Engineer: The surface this antibody Fv covers is a patch of strands and loops on the SET domain of Schizosaccharomyces pombe histone-lysine N-methyltransferase set5.

The target: YETEIYKVVPIPNKGMGMIAKVKIPVGTRIFAETPLIRTKSDAKEIEEALSTKTKEEQEAFHRLFNAHPDTMGPFLGPFYSNALTIDETKGGMFLLGSRMNHDCSPNVKHTWNPRLDQVTVHAVRDIEAGEEILTTYI

The starting binder: VH: QVQLVQSGAELKKPGSSVKVSCKASGYTFNDYNMNWVKQAPGQGLEWIGRILLIYDAVHYNQDFKDKATLTVDKSTNTAYMELSSLRSEDTAVYYCARSDDVDLIDWGQGTLVTVSS VL: DIQMTQSPSTLSASVGDRVTITCKASENIDKRLSWYQQKPGKAPKLLIYGASKLETGVPSRFSGSGSGTDFTLTISSLQPDDFATYYCGQGFQIPWTFGQGTKVEVK

Predicted structure:
Amino acid sequence: YETEIYKVVPIPNKGMGMIAKVKIPVGTRIFAETPLIRTKSDAKEIEEALSTKTKEEQEAFHRLFNAHPDTMGPFLGPFYSNALTIDETKGGMFLLGSRMNHDCSPNVKHTWNPRLDQVTVHAVRDIEAGEEILTTYI
Amino acid sequence: QVQLVQSGAELKKPGSSVKVSCKASGYTFNDYNMNWVKQAPGQGLEWIGRILLIYDAVHYNQDFKDKATLTVDKSTNTAYMELSSLRSEDTAVYYCARSDDVDLIDWGQGTLVTVSS
Amino acid sequence: DIQMTQSPSTLSASVGDRVTITCKASENIDKRLSWYQQKPGKAPKLLIYGASKLETGVPSRFSGSGSGTDFTLTISSLQPDDFATYYCGQGFQIPWTFGQGTKVEVK
């Protein structure tokens, strides 16, 4: 994935990551993304939502990191490891958003935007060209 | 409902300054950006700058960096724009406008500033 | 700075006509383009955001399309209330910039 603002590339010892291509001023929307699936944290609901997607999309879901393969299985594990909050009851799986690495000192914030029906990702400070784009997951 | 109410028209002499206010209501003031836009008589729109209330940051169009100063009073939900060293080409209607990160969503009614000798 | 160029500058039309206004950005701005309507003596009003999304309360006869550098505002059947000046504006890069405007007037 690549735009005029960012690119998704391999990062040494971190797998994939997102890099700024240009200077990004504070408050800039870096991207917005529609969730692949939007569900409660429930294995059956996740599986049902995913079953409506293309084979390629289902494969992309399963390529996401699973921190709990032995305890949560192939649906809840990736969801629990990668989902971003949408509202009080639901999370979303975001194929592009999952390419951002997490850090205690992030340079972006992700937020569900109900007007767009998408997650939006904004710079919370100036980001220099070549700097990794880093979020914090609560 | 969102409302942005601007201060009244101003008649100014060259070399003076003016401070235009924009009082916001109907939304959480600190969750959005406040912008200022110039429209000279019979002309289009020119973005002056914005205050990013979430981040306590101010961005200026370089063309207005030495002309305009943007401030806010969070206790009264009021944004201000001060124009300095007024000249005849500063005669325009000035709008405040609430934005997210991309769009100018709600606009004030405009304030006419007239600069004449 | 990103230059926004609108065409045409003035457009004469009758009620019921299909009206098309174009906006060209000097650089790729993805879909971070908005359309505004302004009537004489009034503030601009947001019509379209994200290139194609209709703002709440705006009639469905308004539509937007485009991505990258080329964008279009369409009024499918012009109504009397639609005689106004229309501006495109980009929110991709500061300073935010606008097209010069398109005045839609009675034929």

Analyst: Every structure and change in binding here is computed, not measured. HC and LC mark the binder's heavy and light chains, each numbered sequentially.

Engineer: HC Leu52 grazes target Val26 and Gly27, while HC Tyr55 packs against both and Val124. HC Asp101 salt-bridges target Arg29 and hydrogen-bonds to His122. Which binds more tightly, HC p.Leu52Ile/p.Tyr55Asn/p.Asp101Glu or the start?

Analyst: The start, by prediction. The variant has no reliable pose. Losing the ring or lengthening the acid may spoil the fit.

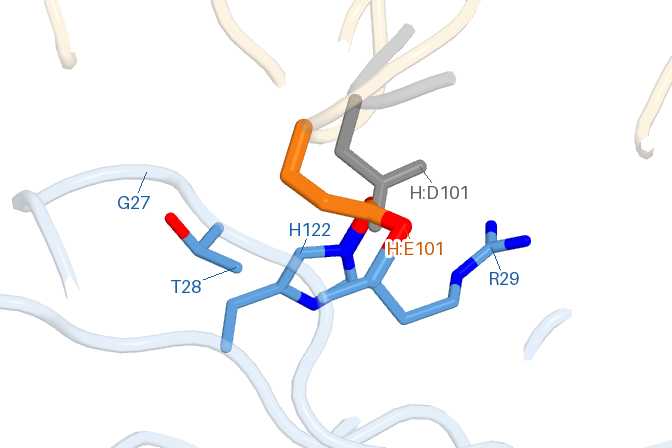
HC p.Asp101Glu, old side chain gray and new orange, with target Arg29 and His122 in blue. In every panel, a dashed line is a polar contact in that particular model; the description keeps to bonds found in a majority of the models.

Engineer: Any penalty from HC p.Tyr55Ala/LC p.Phe92Trp? It changes the same tyrosine, plus a ring resting on target Ile5.

Analyst: Yes, a predicted penalty, with no dependable pose. Alanine probably cannot cover the surface tyrosine does, though the replacements aren't separated.

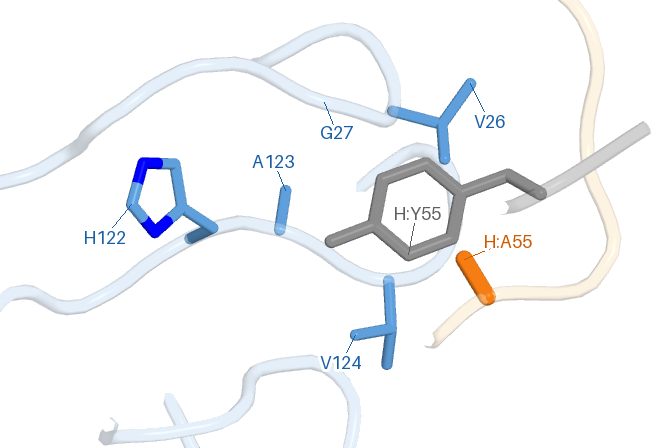
HC p.Tyr55Ala with target Val26, Gly27 and Val124.

Engineer: HC Val102 leans on target Arg29. Tell me what HC p.Leu52Arg/p.Val102Tyr does to affinity.

Analyst: It lowers predicted affinity. The new contacts are uncertain, but added bulk and positive charge may suit this arginine-bearing patch poorly.

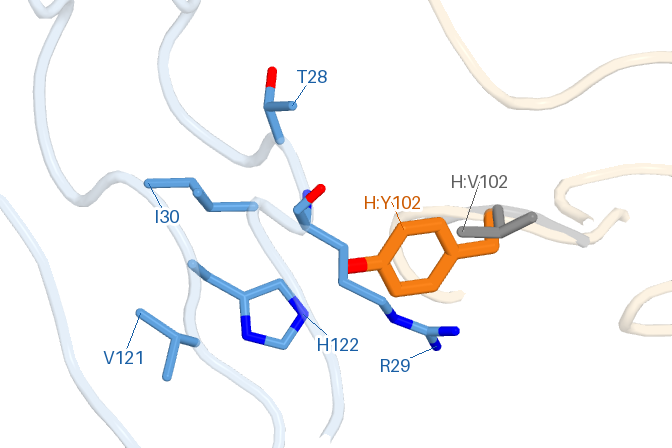
HC p.Val102Tyr laid onto the earlier pose, with target Arg29 and His122.

Engineer: LC Arg32 hydrogen-bonds to the backbone of target Arg29 and Ile30. How would binding shift with HC p.Leu52Arg/LC p.Arg32Gly?

Analyst: It is expected to weaken. No clear pose emerges. Glycine lacks a side chain for those bonds, though HC Arg52 could also be responsible.

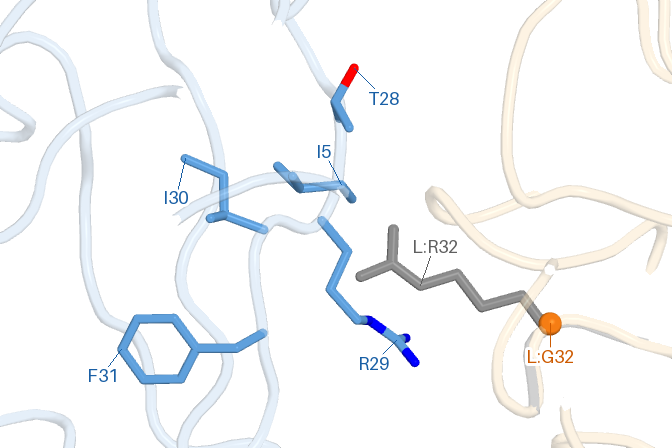
LC p.Arg32Gly laid onto the earlier pose, with target Arg29 and Ile30.

Engineer: LC Tyr49, in the framework, lies against target Arg115 and Leu116. Would HC p.Tyr55Asp/LC p.Tyr49Leu be a step backward?

Analyst: Yes, modelled binding worsens, and placement is unresolved. Two rings disappear, and aspartate is probably a poor neighbour for the target's valines.

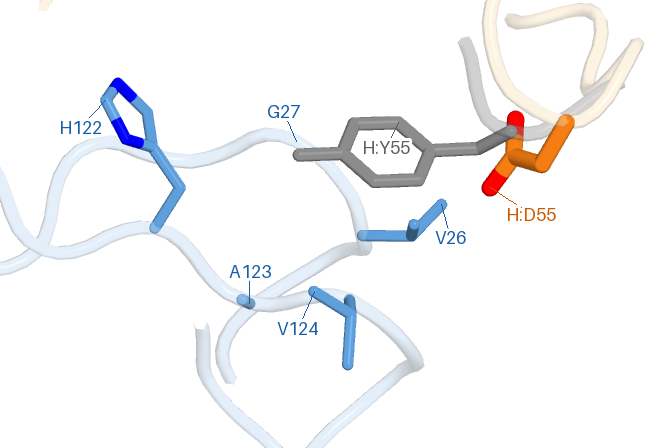
HC p.Tyr55Asp laid onto the earlier pose, with target Val26 and Val124.

Engineer: What would you anticipate from HC p.Tyr55Phe/LC p.Tyr49Arg/LC p.Phe92Leu, changing both those tyrosines and the ring on target Ile5?

Analyst: A predicted decline, without a trustworthy pose. LC Arg49 might repel target Arg115, but any of the three could contribute.

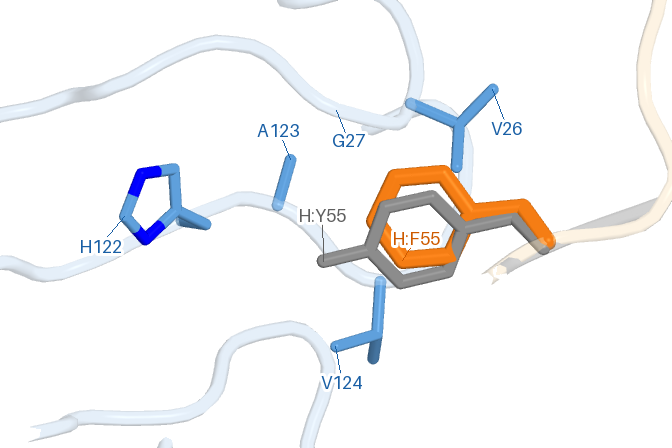
HC p.Tyr55Phe laid onto the earlier pose, with target Val26 and Val124.

Engineer: HC Asp103 only brushes target Arg115. Compare HC p.Leu52Arg/p.Tyr55His/p.Asp103Arg with the running best: which binds more tightly?

Analyst: The running best, still the start, is predicted to. The variant's geometry is unsettled, so repulsion between HC Arg103 and target Arg115 is only a possibility.

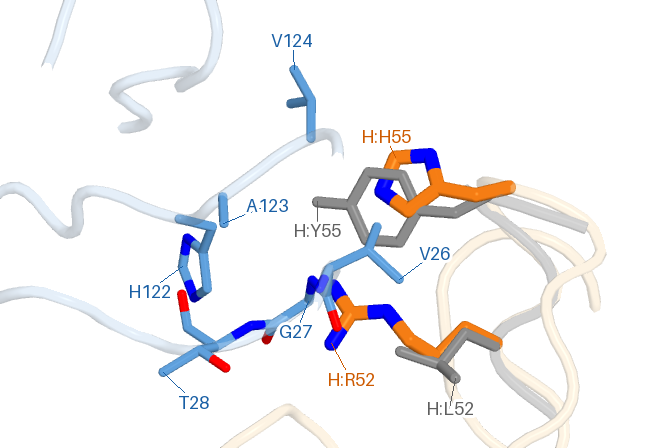
HC p.Leu52Arg/p.Tyr55His laid onto the earlier pose, with target Val26, Gly27 and Val124.

Engineer: Any penalty from LC p.Asp30Asn/p.Gln93Arg? Neither original residue touches the target consistently.

Analyst: None; it's a large predicted bonus, and this becomes the running best. Neither new residue makes a lasting contact, but the pose shifts. HC Ala57 takes over packing against target Val26 from HC Tyr55 and His59. HC His59 now hydrogen-bonds to that valine's backbone and meets target Gly27, while HC Val102 leaves target Arg29. The charge changes may favor this seating, though direct contacts don't explain it.

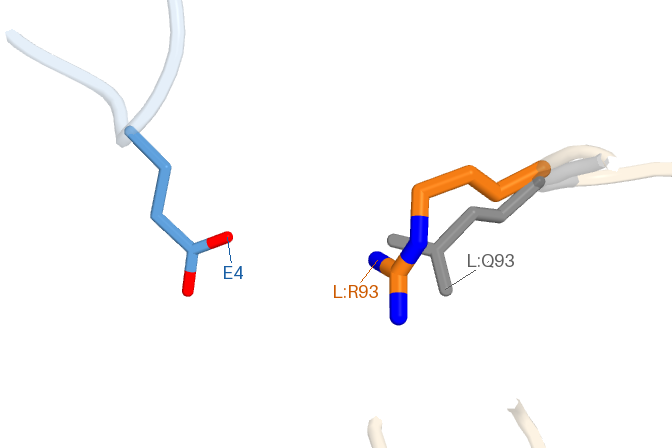
LC p.Gln93Arg with target Glu4, the old binder laid onto the new pose.

Engineer: LC Gly91 and Phe92 now hydrogen-bond through their backbones to target Arg29. Tell me what LC p.Gly91Ala/p.Phe92Trp does to affinity.

Analyst: It raises computed affinity, and both are carried forward. The backbone bonds persist, and LC Trp92 also packs against target Arg29. LC Asn30 and Arg32 gain hydrogen bonds to target Gln118, and LC Lys53 meets target Leu116. A broad ring plausibly suits arginine's flat, charged end, although alanine may help too.

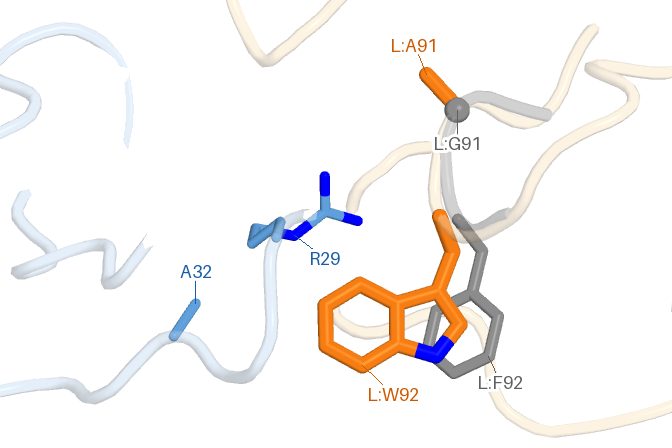
LC p.Gly91Ala/p.Phe92Trp with target Arg29 and Ala32.

Engineer: LC Tyr49 rests on target Arg115, and LC Ala91 holds that backbone bond. How would binding shift with LC p.Tyr49Phe/p.Ala91Leu?

Analyst: Hardly at all, by prediction, so neither is kept. Both contacts survive, probably because they need neither the hydroxyl nor alanine's particular side chain. Gains and losses elsewhere may cancel.

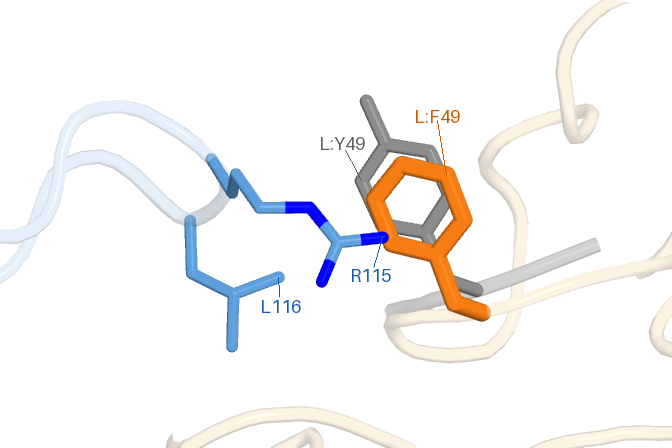
LC p.Tyr49Phe with target Arg115 and Leu116.

Engineer: HC Leu52 now sits against target Gly27, and LC Glu55 salt-bridges target Arg115. Would HC p.Leu52Tyr/LC p.Glu55Arg be a step backward?

Analyst: Yes, predicted binding worsens sharply, with no convincing pose. The charge reversal likely turns attraction into repulsion, and tyrosine may crowd target Gly27.

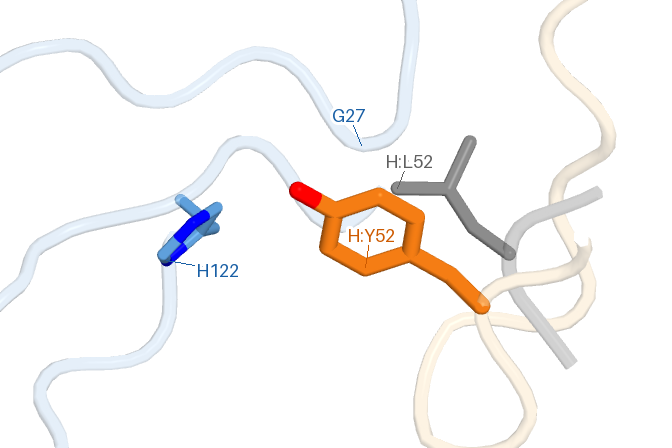
HC p.Leu52Tyr with target Gly27 and His122.

Engineer: HC Arg50 has no stable target contact, while LC Trp92 lies on target Arg29. What would you anticipate from HC p.Arg50Asp/LC p.Trp92His?

Analyst: A steep computed decline. Histidine keeps the backbone bond but loses the packing. LC Asn30 and Arg32 release target Gln118, though new bonds form to target Asn113 and Arg115. The smaller ring may matter, or the charge reversal may act indirectly.

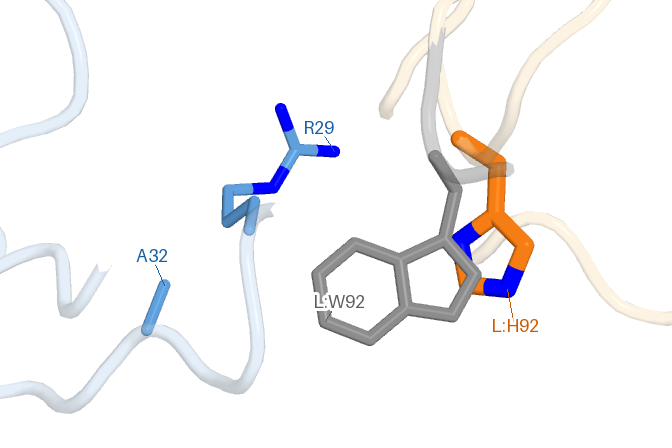
LC p.Trp92His with target Arg29 and Ala32.

Engineer: HC Met34 makes no regular target contact. LC Arg32 bonds to target Gln118 and touches Leu116 and the like-charged Arg29. Which binds more tightly, HC p.Met34Ile/LC p.Arg32Ile/LC p.Trp92Phe or the running best?

Analyst: Neither; they look equivalent in the predictions, so the running best stays. LC Ile32 keeps the packing, shedding both the hydrogen bond and the like charge. LC Phe92 keeps only its backbone bond. Less repulsion and new backbone bonds elsewhere may offset the losses.

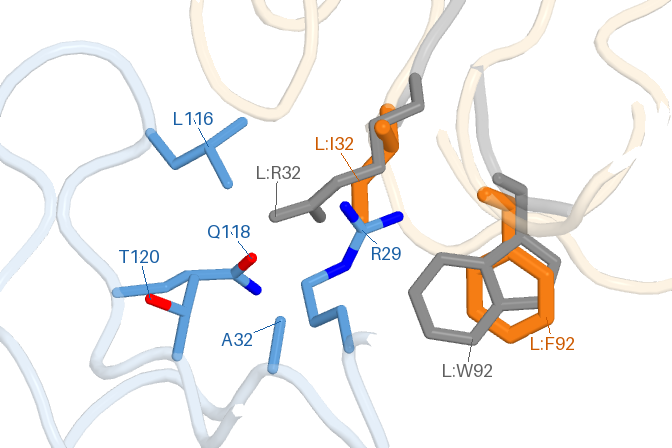
LC p.Arg32Ile/p.Trp92Phe with target Arg29, Leu116 and Gln118.

Engineer: HC Asp100 and Asp103 both salt-bridge target Arg115, and LC Arg93 skims target Arg29. Tell me what HC p.Asp100Tyr/HC p.Asp103Ser/LC p.Arg93Tyr does to affinity.

Analyst: It lowers predicted affinity greatly, leaving no credible pose. Stripping two acids from target Arg115 is the likely cause, though losing LC Arg93 could contribute.

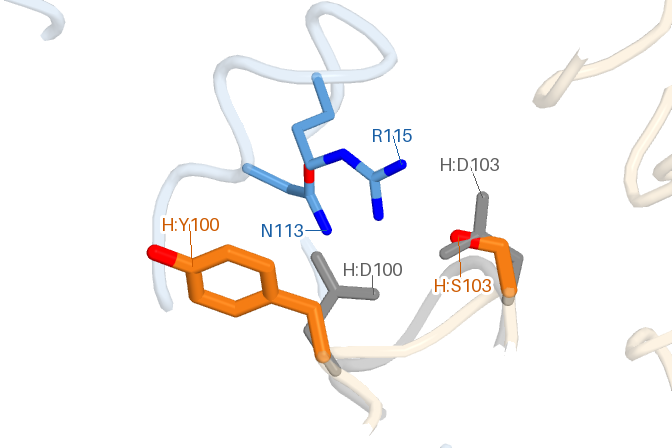
HC p.Asp100Tyr/p.Asp103Ser laid onto the earlier pose, with target Asn113 and Arg115.

Engineer: How would binding shift with HC p.Met34Ile/p.Leu52Met/p.Ile54Glu? Of the old residues, only HC Leu52 steadily touches the target, at Gly27.

Analyst: It is expected to strengthen, and all three are kept. HC Met52 still meets target Gly27, and HC Glu54 gains a salt bridge to target Lys109, while LC Arg32 stops packing against target Arg29. The new charge pair is the likeliest reason, though no variant isolates it.

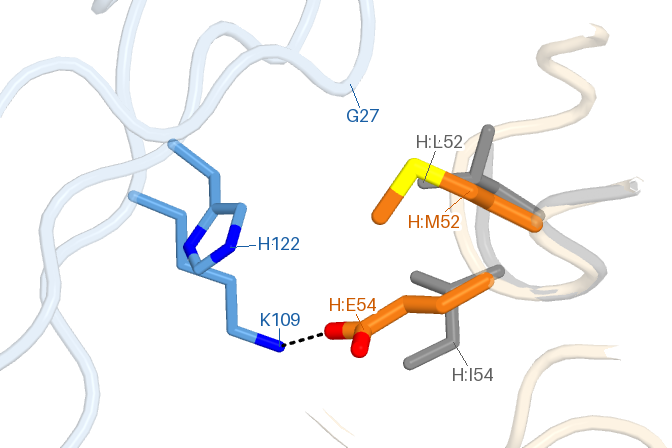
HC p.Leu52Met/p.Ile54Glu with target Gly27 and Lys109.

Engineer: Which design is best overall?

Analyst: That one, predicted to bind far better than the start. It combines HC p.Met34Ile/p.Leu52Met/p.Ile54Glu with LC p.Asp30Asn/p.Gly91Ala/p.Phe92Trp/p.Gln93Arg.

Its sequence: VH: QVQLVQSGAELKKPGSSVKVSCKASGYTFNDYNINWVKQAPGQGLEWIGRIMLEYDAVHYNQDFKDKATLTVDKSTNTAYMELSSLRSEDTAVYYCARSDDVDLIDWGQGTLVTVSS VL: DIQMTQSPSTLSASVGDRVTITCKASENINKRLSWYQQKPGKAPKLLIYGASKLETGVPSRFSGSGSGTDFTLTISSLQPDDFATYYCGQAWRIPWTFGQGTKVEVK

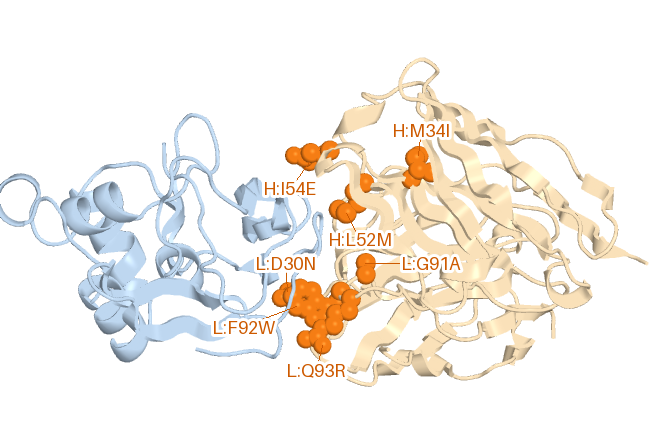
The final complex, target pale blue and binder pale orange, with side chains that differ from the start as orange spheres.

Engineer: What does this target want from a binder?

Analyst: The predictions favor acids facing its basic residues: HC Asp100 and Asp103 at target Arg115, HC Asp101 at target Arg29, and HC Glu54 at target Lys109.

Around those pairs they favor packing: HC Tyr55 over target Gly27, His122 and Val124, leucine or methionine at HC 52, and an aromatic at LC 49 against target Arg115. LC 91 and 92 offer backbone bonds to target Arg29, with tryptophan at 92 adding packing, though phenylalanine is tolerated in one combination. LC Asn30 and Arg93 are favored together, apparently by reseating the binder.

They argue against removing or reversing the acids around target Arg115, replacing HC Tyr55, or putting arginine or tyrosine at HC 52. Each warning comes from combined replacements, so individual blame remains an inference.